Q: How can a binder cover a site where tryptophans and small hydrophobic side chains lie among histidines and charges of both signs? The target is a SLAP domain-containing protein from Bacillaceae, possibly just one domain of it.

Target sequence: MVQTLMLHPAWEKTIDPNDLSQIQQLLQQEPDQRFIPYRKAFNHRDDLLVTVIVQNRSEHPEEWEERPLAYVEKGQTIAEKNFSIHTLPPFTSMPWTFIFEKGLLNGQSELRGLLIENI

Starting minibinder, 72 residues: SLRELIKEFQDGKQEVEENGSKEAKEKLLSILDKLFDAIEEAKEKYKDEQEEIEEMEQAFDNYYIKLKEELQ

Structure prediction before any mutation:
């Protein structure tokens, strides 16, 4: 499958060149995950930052309005929040950092986890 | 202003990419601290633009984390 890498204008202004290279290299492996894990960290306010590569692997534009996402470690939901992001064109991958404010956290994040969509 | 701080960030990022010194990175980190304060003020003041502001915030937070890791 051929995916196009798309950068939101804010990511174009901010992305570190090494991260861009790593993301391009990762996409050459043609991963099939909807959310490819990339980075987890806490910012200066102790918010949980979950960076993934979001993929639309279909031929249809994918609209993103108020989608419920959860960050999960070993079956424990650490945080949940609804997110809206720009519509993803067909066959498009886009890096994105999902911020879960400190007050939304239900436990300590100590491991690598997965971002999932709650349906 | 938020627009002015974003321009300062862009200039500082370019400097770090050309001159990876600790001083350049610490200067950029200081700009980011001010930028996050301006972002929070903008979210309170312009509630009808929160999604656009949050899109900027997540991108700057991602860079902030990378920069902090490089300074460790």
């Amino acid at each position: 499958m051929v995916q196009t890498l798309m950068l939101h204008p804010a990511w174009e202004k901010t992305i570190d060149p090494n991260d861009l290279s790593q993301i391009q290299q990762l996409l050459q492996q043609e991963p099939d995950q909807r959310f490819i894990p990339y980075r987890k960290a806490f910012n200066h306010r102790d918010d949980l930052l979950v960076t993934v590569i979001v993929q639309n692997r279909s031929e249809h534009p994918e609209e993103w309005e108020e989608r419920p996402l959860a960050y999960v470690e070993k079956g424990q939901t650490i945080a949940e929040k609804n997110f809206s992001i720009h519509t993803l064109p067909p066959f498009t991958s886009m890096p994105w950092t999902f911020i879960f404010e400190k007050g939304l956290l239900n436990g300590q994040s100590e491991l690598r986890g997965l971002l999932i969509e709650n349906i | 202003s938020l627009r002015e701080l974003i321009k300062e960030f862009q200039d500082g990022k370019q400097e770090v990419e050309e001159n990876g010194s600790k001083e350049a990175k610490e200067k950029l980190l200081s700009i980011l601290d001010k930028l996050f304060d301006a972002i929070e003020e903008a979210k309170e003041k312009y509630k009808d633009e929160q999604e656009e502001i949050e899109e900027m915030e997540q991108a700057f937070d991602n860079y902030y984390i990378k920069l902090k890791e490089e300074l460790q």

A: It has to fit the nonpolar surface while giving buried polar groups suitable partners. All structures and outcomes here are computed predictions, plausible but not measured. Each variant makes replacements in the incumbent, the best binder so far, and is compared with it.

Q: What do Phe36Trp, Phe60Asn and Ile65Glu do together?

A: Phe36 touches target His44, Phe60 target Thr14, and Ile65 target Ala41, Asn43 and Leu49. The variant ranks far worse and has no reliable placement. Making hydrophobic contacts polar may be responsible, but no replacement is isolated.

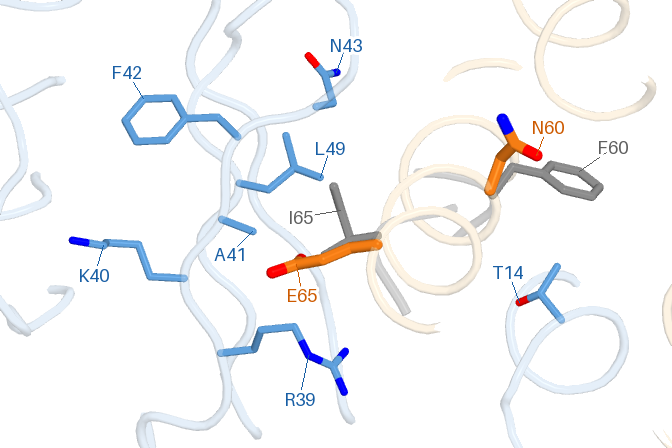
Ile65Glu and Phe60Asn overlaid on the earlier pose near target Thr14, Ala41 and Leu49, with old side chains gray, new ones orange and target residues blue. The close-ups each come from a single predicted structure, whose polar contacts are dashed; the text follows the consensus of the predictions, so the two can differ.

Q: What about Gln58Glu alone?

A: Gln58 hydrogen-bonds to target Trp11 and the Thr97 backbone, and lies against target Trp96, Thr97 and Ile99. Predicted affinity decreases sharply, leaving no dependable pose. Glutamate has a similar shape, so the likely costs are a buried charge and a missing hydrogen-bond donor.

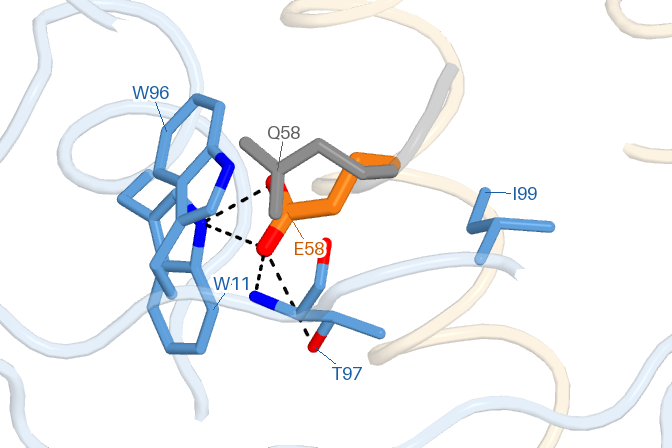
Gln58Glu with target Trp11, Trp96, Thr97 and Ile99.

Q: And Gln10Glu with Gln58Ser?

A: Gln10 rests against target Lys13, while Gln58 occupies the tryptophan patch. This pair ranks worse. Glu10 keeps its contact, and Ser58 retains target Trp96 and the Thr97 backbone bond, but seems too short to reach target Trp11 and Ile99.

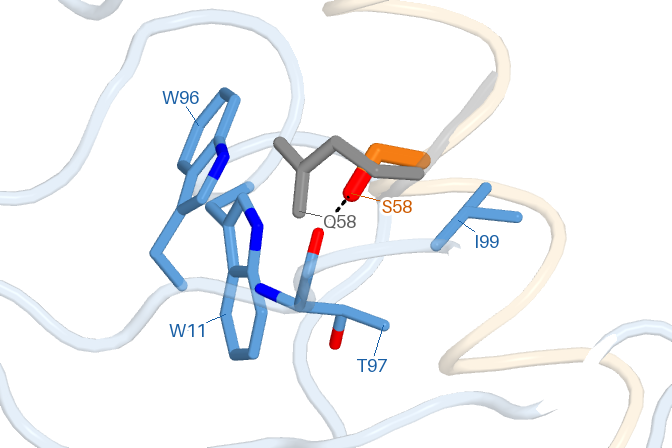
Gln58Ser with target Trp11, Trp96, Thr97 and Ile99.

Q: How does Gln58Asp fare with Ala59Arg?

A: Beside Gln58 and its tryptophan contacts, Ala59 sits against target Ala10 and Trp11. The variant is predicted to bind much more weakly. The pose changes, and neither new residue holds a steady contact, suggesting that this patch accommodates charge or bulk poorly.

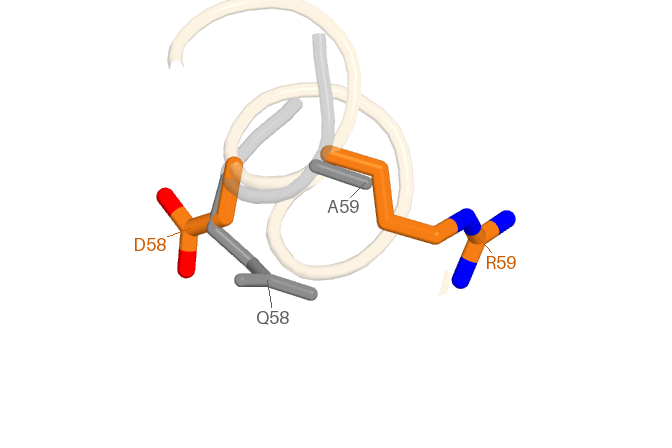
Gln58Asp and Ala59Arg, with the old binder overlaid on the variant's pose.

Q: What follows from Phe36Ala and Phe60Asn?

A: These remove the rings touching target His44 and Thr14. The design ranks far worse, with no trustworthy pose. Either ring might support the interface or the binder's own fold.

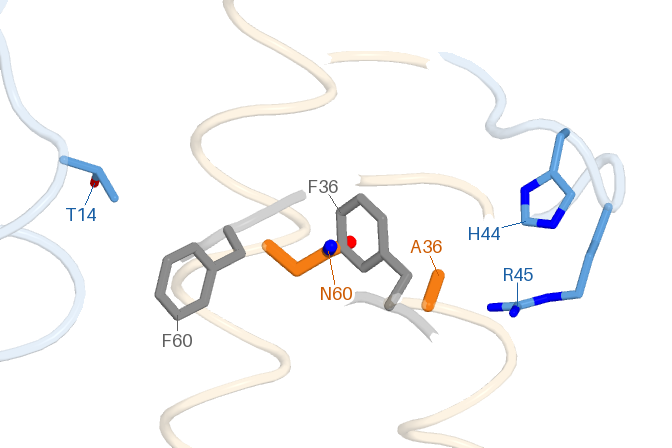
Phe36Ala and Phe60Asn with target Thr14, His44 and Arg45.

Q: What does Phe9Trp do in the first helix?

A: Phe9 touches target Thr14. The replacement is predicted to be harmful. Trp9 additionally reaches target Lys13, but binder Lys13 loses target Thr14 and Ile15, and binder Glu17 loses target Pro17. The larger ring may nudge the helix away.

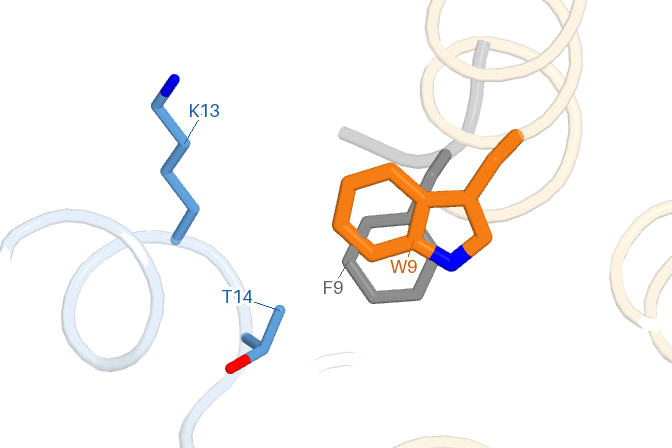
Phe9Trp with target Lys13 and Thr14.

Q: And Lys13Glu with Ala59Trp?

A: Binder Lys13 touches target Thr14 and hydrogen-bonds to the target's Ile15 backbone; Ala59 meets target Ala10 and Trp11. Predicted affinity decreases greatly, and the placement becomes uncertain. Glutamate cannot donate that bond, and tryptophan probably crowds alanine's space; either could matter.

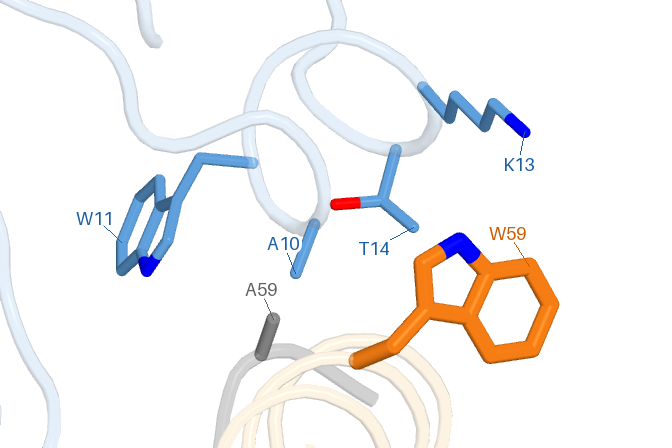
Ala59Trp with target Ala10, Trp11, Lys13 and Thr14.

Q: What if Ala59Trp accompanies Glu51Leu and Phe60Gln?

A: Glu51 lies near the similarly charged target Glu66, while Ala59 and Phe60 cover target Ala10, Trp11 and Thr14. This combination ranks far worse. No clear pose emerges, so any relief of repulsion is presumably outweighed by crowding or lost packing.

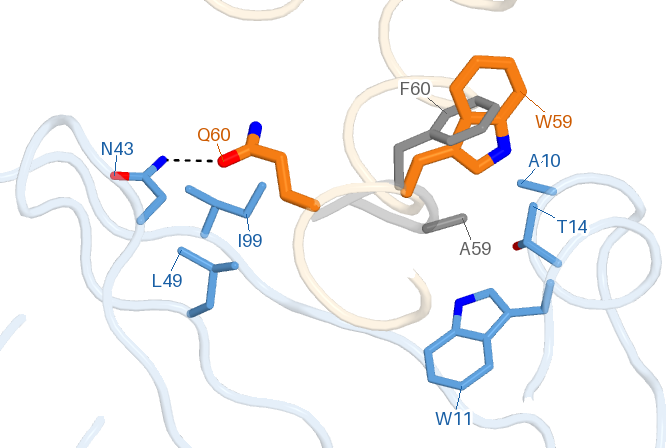
Ala59Trp and Phe60Gln with target Ala10, Trp11 and Thr14.

Q: How do Asp37Trp and Asn62Met compare?

A: Asp37 has no lasting target contact; Asn62 touches target Trp11 and hydrogen-bonds to target Arg39. The variant is predicted to bind worse. Trp37 gains no steady partner, while Met62 touches target Trp11, Asp19, Tyr38 and Arg39. Broader packing may not repay the lost hydrogen bond.

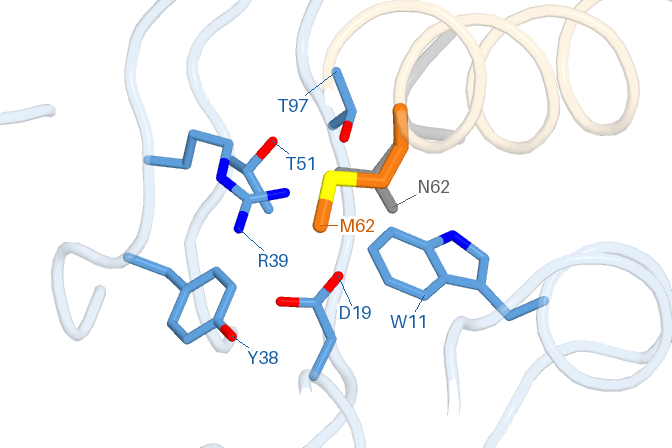
Asn62Met with target Trp11, Asp19, Tyr38 and Arg39.

Q: And Asn62Ile by itself?

A: It removes the same amide from target Trp11 and Arg39. This is predicted to be very harmful, with no settled pose. Like methionine, isoleucine cannot supply the bond, and its branching may fit less easily.

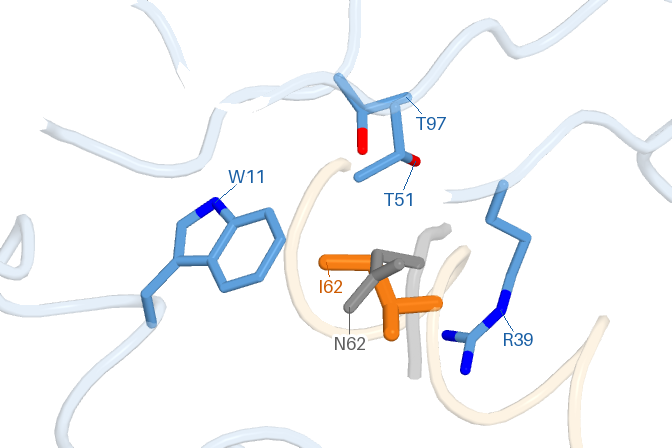
Asn62Ile with target Trp11, Arg39, Thr51 and Thr97.

Q: What happens with Glu55Gln?

A: Glu55 hydrogen-bonds to target His8 and His86 and lies against target His8 and Trp96. Predicted affinity decreases. Gln55 keeps the His8 bond and Trp96 contact but loses His86, and the histidines may prefer an acidic neighbour.

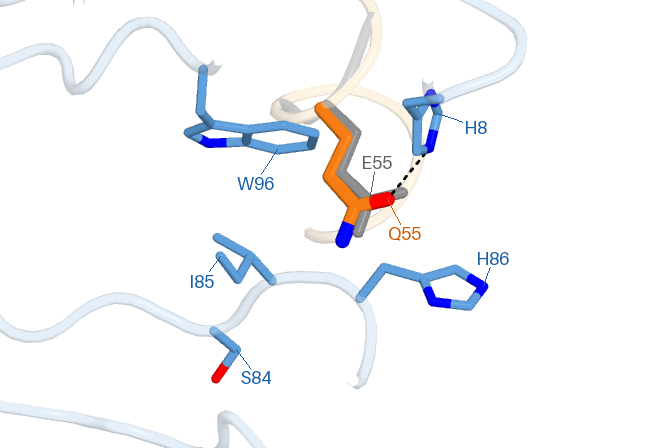
Glu55Gln with target His8, His86 and Trp96.

Q: What about Tyr64Arg?

A: Tyr64, on the third helix, leans on target His44. The variant ranks better and becomes the incumbent. Arg64 preserves that contact and adds a hydrogen bond to the same histidine, a plausible source of the gain.

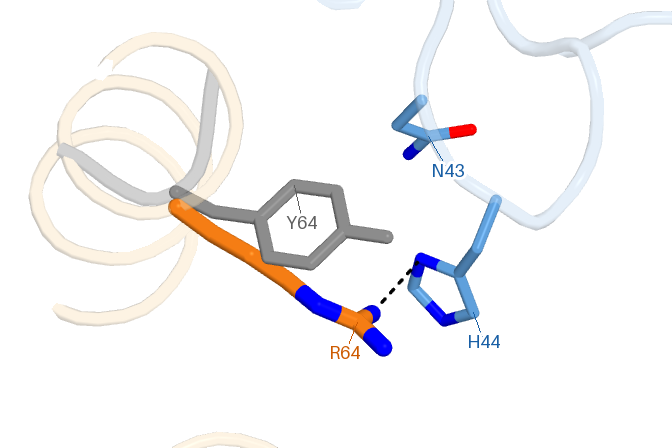
Tyr64Arg with target Asn43 and His44.

Q: How do Glu57Met and Tyr63Leu fare?

A: In the incumbent, Glu57 forms a salt bridge with target Arg45, and Tyr63 touches target Thr14. The pair is predicted to bind far worse and cannot be placed reliably. Removing polar groups beside charged target residues may be the cost.

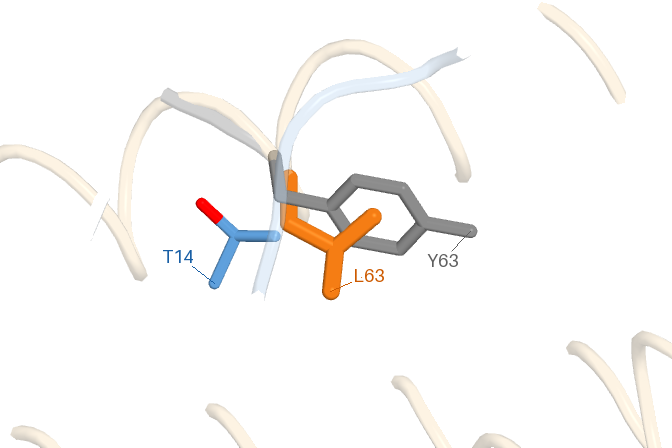
Tyr63Leu with target Thr14.

Q: And Glu55Asp with Tyr63Arg?

A: Glu55 now bonds to target His8 and touches it and Trp96; Tyr63 meets target Thr14. This variant is predicted to bind much more tightly, and both replacements carry forward. Asp55 keeps only Trp96 here. Arg63 touches target Thr14, bonds to its backbone and forms a salt bridge with target Asp16. Binder Lys13 and Lys66 also gain packing against target Lys13 and Asp19, respectively. Arginine looks the likelier contributor, though it is not tested alone.

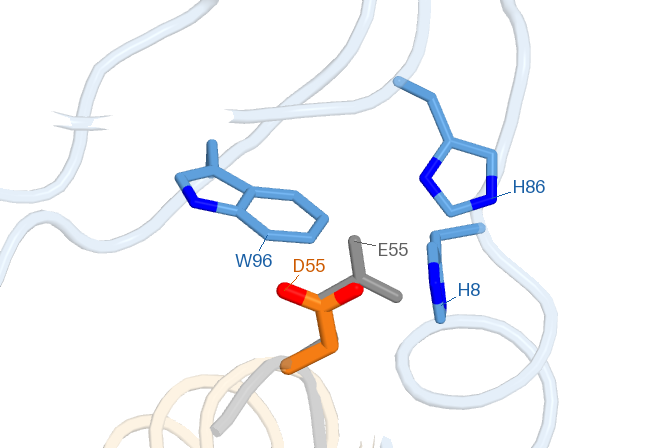
Glu55Asp with target His8, His86 and Trp96.

Q: What comes of Phe36Tyr, Ala59Met and Glu69Asp?

A: Phe36 contacts target His44, Ala59 contacts target Ala10 and Trp11, and Glu69 grazes target Arg39. The design ranks far worse, without a credible pose. Crowding at position 59 would fit the earlier variants, but every enlargement there comes with other replacements.

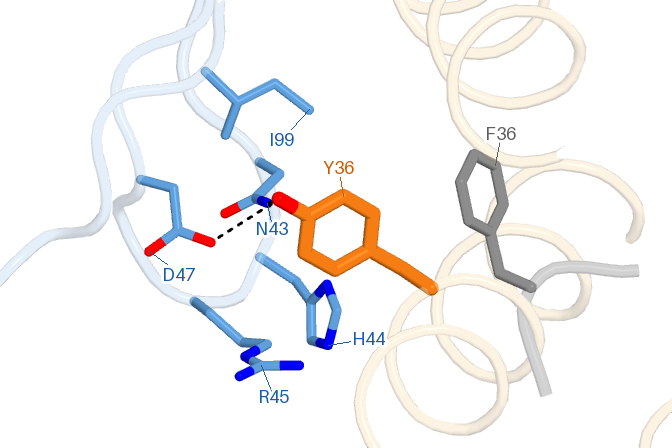
Phe36Tyr with target Asn43, His44 and Arg45.

Q: What about Gln10Glu with Gln58His?

A: Gln10 still touches target Lys13, and Gln58 still bonds to target Trp11 and Thr97. A large decrease in predicted affinity follows, and the pose is unresolved. A rigid ring probably cannot reproduce glutamine's bonding geometry, although Glu10 may contribute.

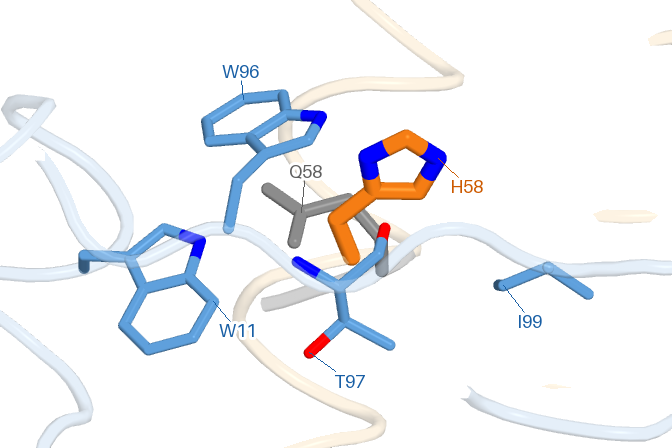
Gln58His with target Trp11, Trp96, Thr97 and Ile99.

Q: How do Glu51Lys, Met56Leu and Ile65Val do?

A: Glu51 and Met56 only brush target Ser84 and Ala10, respectively, and Ile65 sits against target Ala41. Together the replacements are predicted to be helpful, giving a new incumbent. Lys51 lies against target Ser84 and bonds to its backbone, while Leu56 and Val65 keep their predecessors' contacts. The new bond may explain the gain, even though Arg64 loses its bond to target His44.

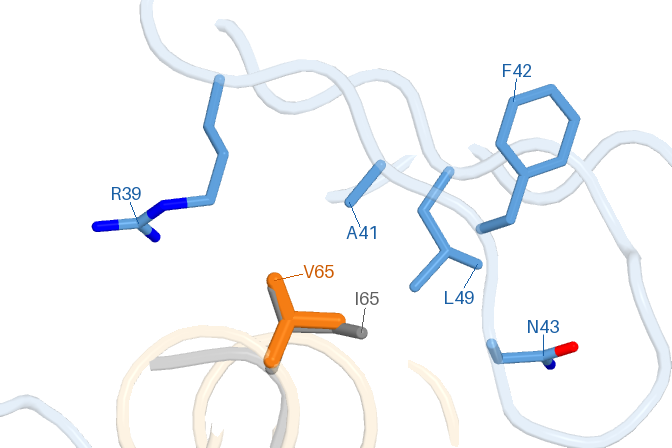
Ile65Val with target Ala41, Asn43 and Leu49.

Q: And Gln58Ile, Lys66Asn and Glu70His?

A: Gln58 bonds to target Trp11 and Thr97. Lys66 forms salt bridges with target Asp16 and Asp19 beside target Arg39, and Glu70 lies near target Asp16. The variant ranks worse. Ile58 packs without hydrogen bonds, Asn66 hydrogen-bonds to both aspartates, and His70 hardly reaches Asp16. Despite contacts gained elsewhere, binder Glu40 and Arg63 lose their salt bridges, so weaker polar pairing is a likely cause.

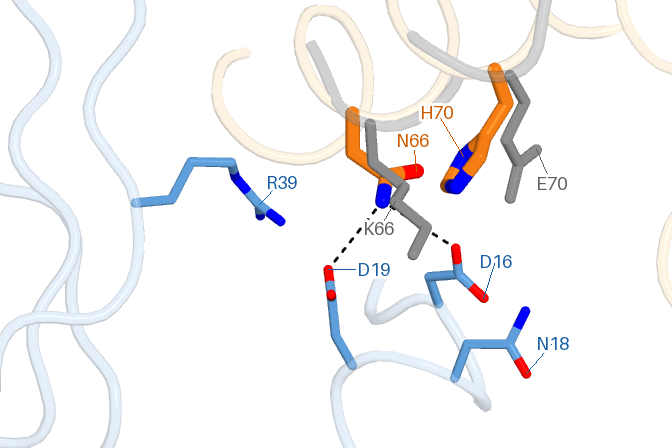
Lys66Asn and Glu70His with target Asp16, Asp19 and Arg39.

Q: Which design is best overall?

A: The incumbent carrying Glu51Lys, Glu55Asp, Met56Leu, Tyr63Arg, Tyr64Arg and Ile65Val ranks far better than the start, with a confidently modelled interface.

Its sequence: SLRELIKEFQDGKQEVEENGSKEAKEKLLSILDKLFDAIEEAKEKYKDEQKEIEDLEQAFDNRRVKLKEELQ

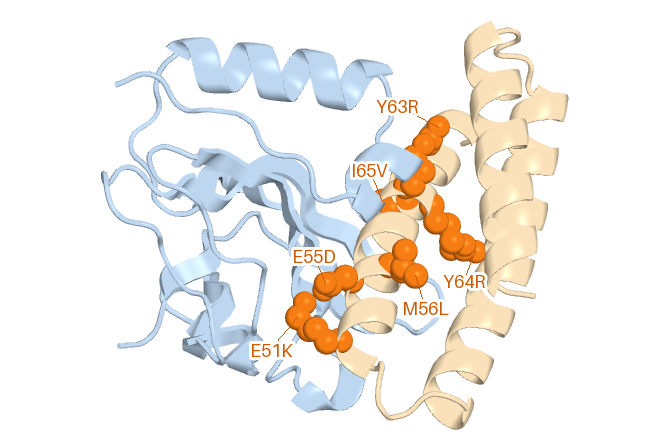
The final complex, target pale blue and binder pale orange, with side chains that differ from the start as orange spheres.

Q: What does this target want from a binder?

A: The predictions favor an interface carried by the binder's third helix. At its centre, Gln58 and Asn62 supply neutral amides that pack and hydrogen-bond around target Trp11, with a small Ala59 between them. An acid suits position 55, where aspartate bonds to target His8 in the final model.

Around that centre, they favor long, positive side chains: Arg63 and Lys66 facing the target's aspartates, Arg64 against target His44, and Lys51 reaching the target's Ser84 backbone. Binder Phe9, Phe36, Phe60 and Val65 provide nonpolar contact.

They disfavor replacing either central amide, neutralizing position 55 or enlarging Phe9. On the less direct evidence of combined replacements, they also disfavor bulk at position 59 and polar side chains at position 60.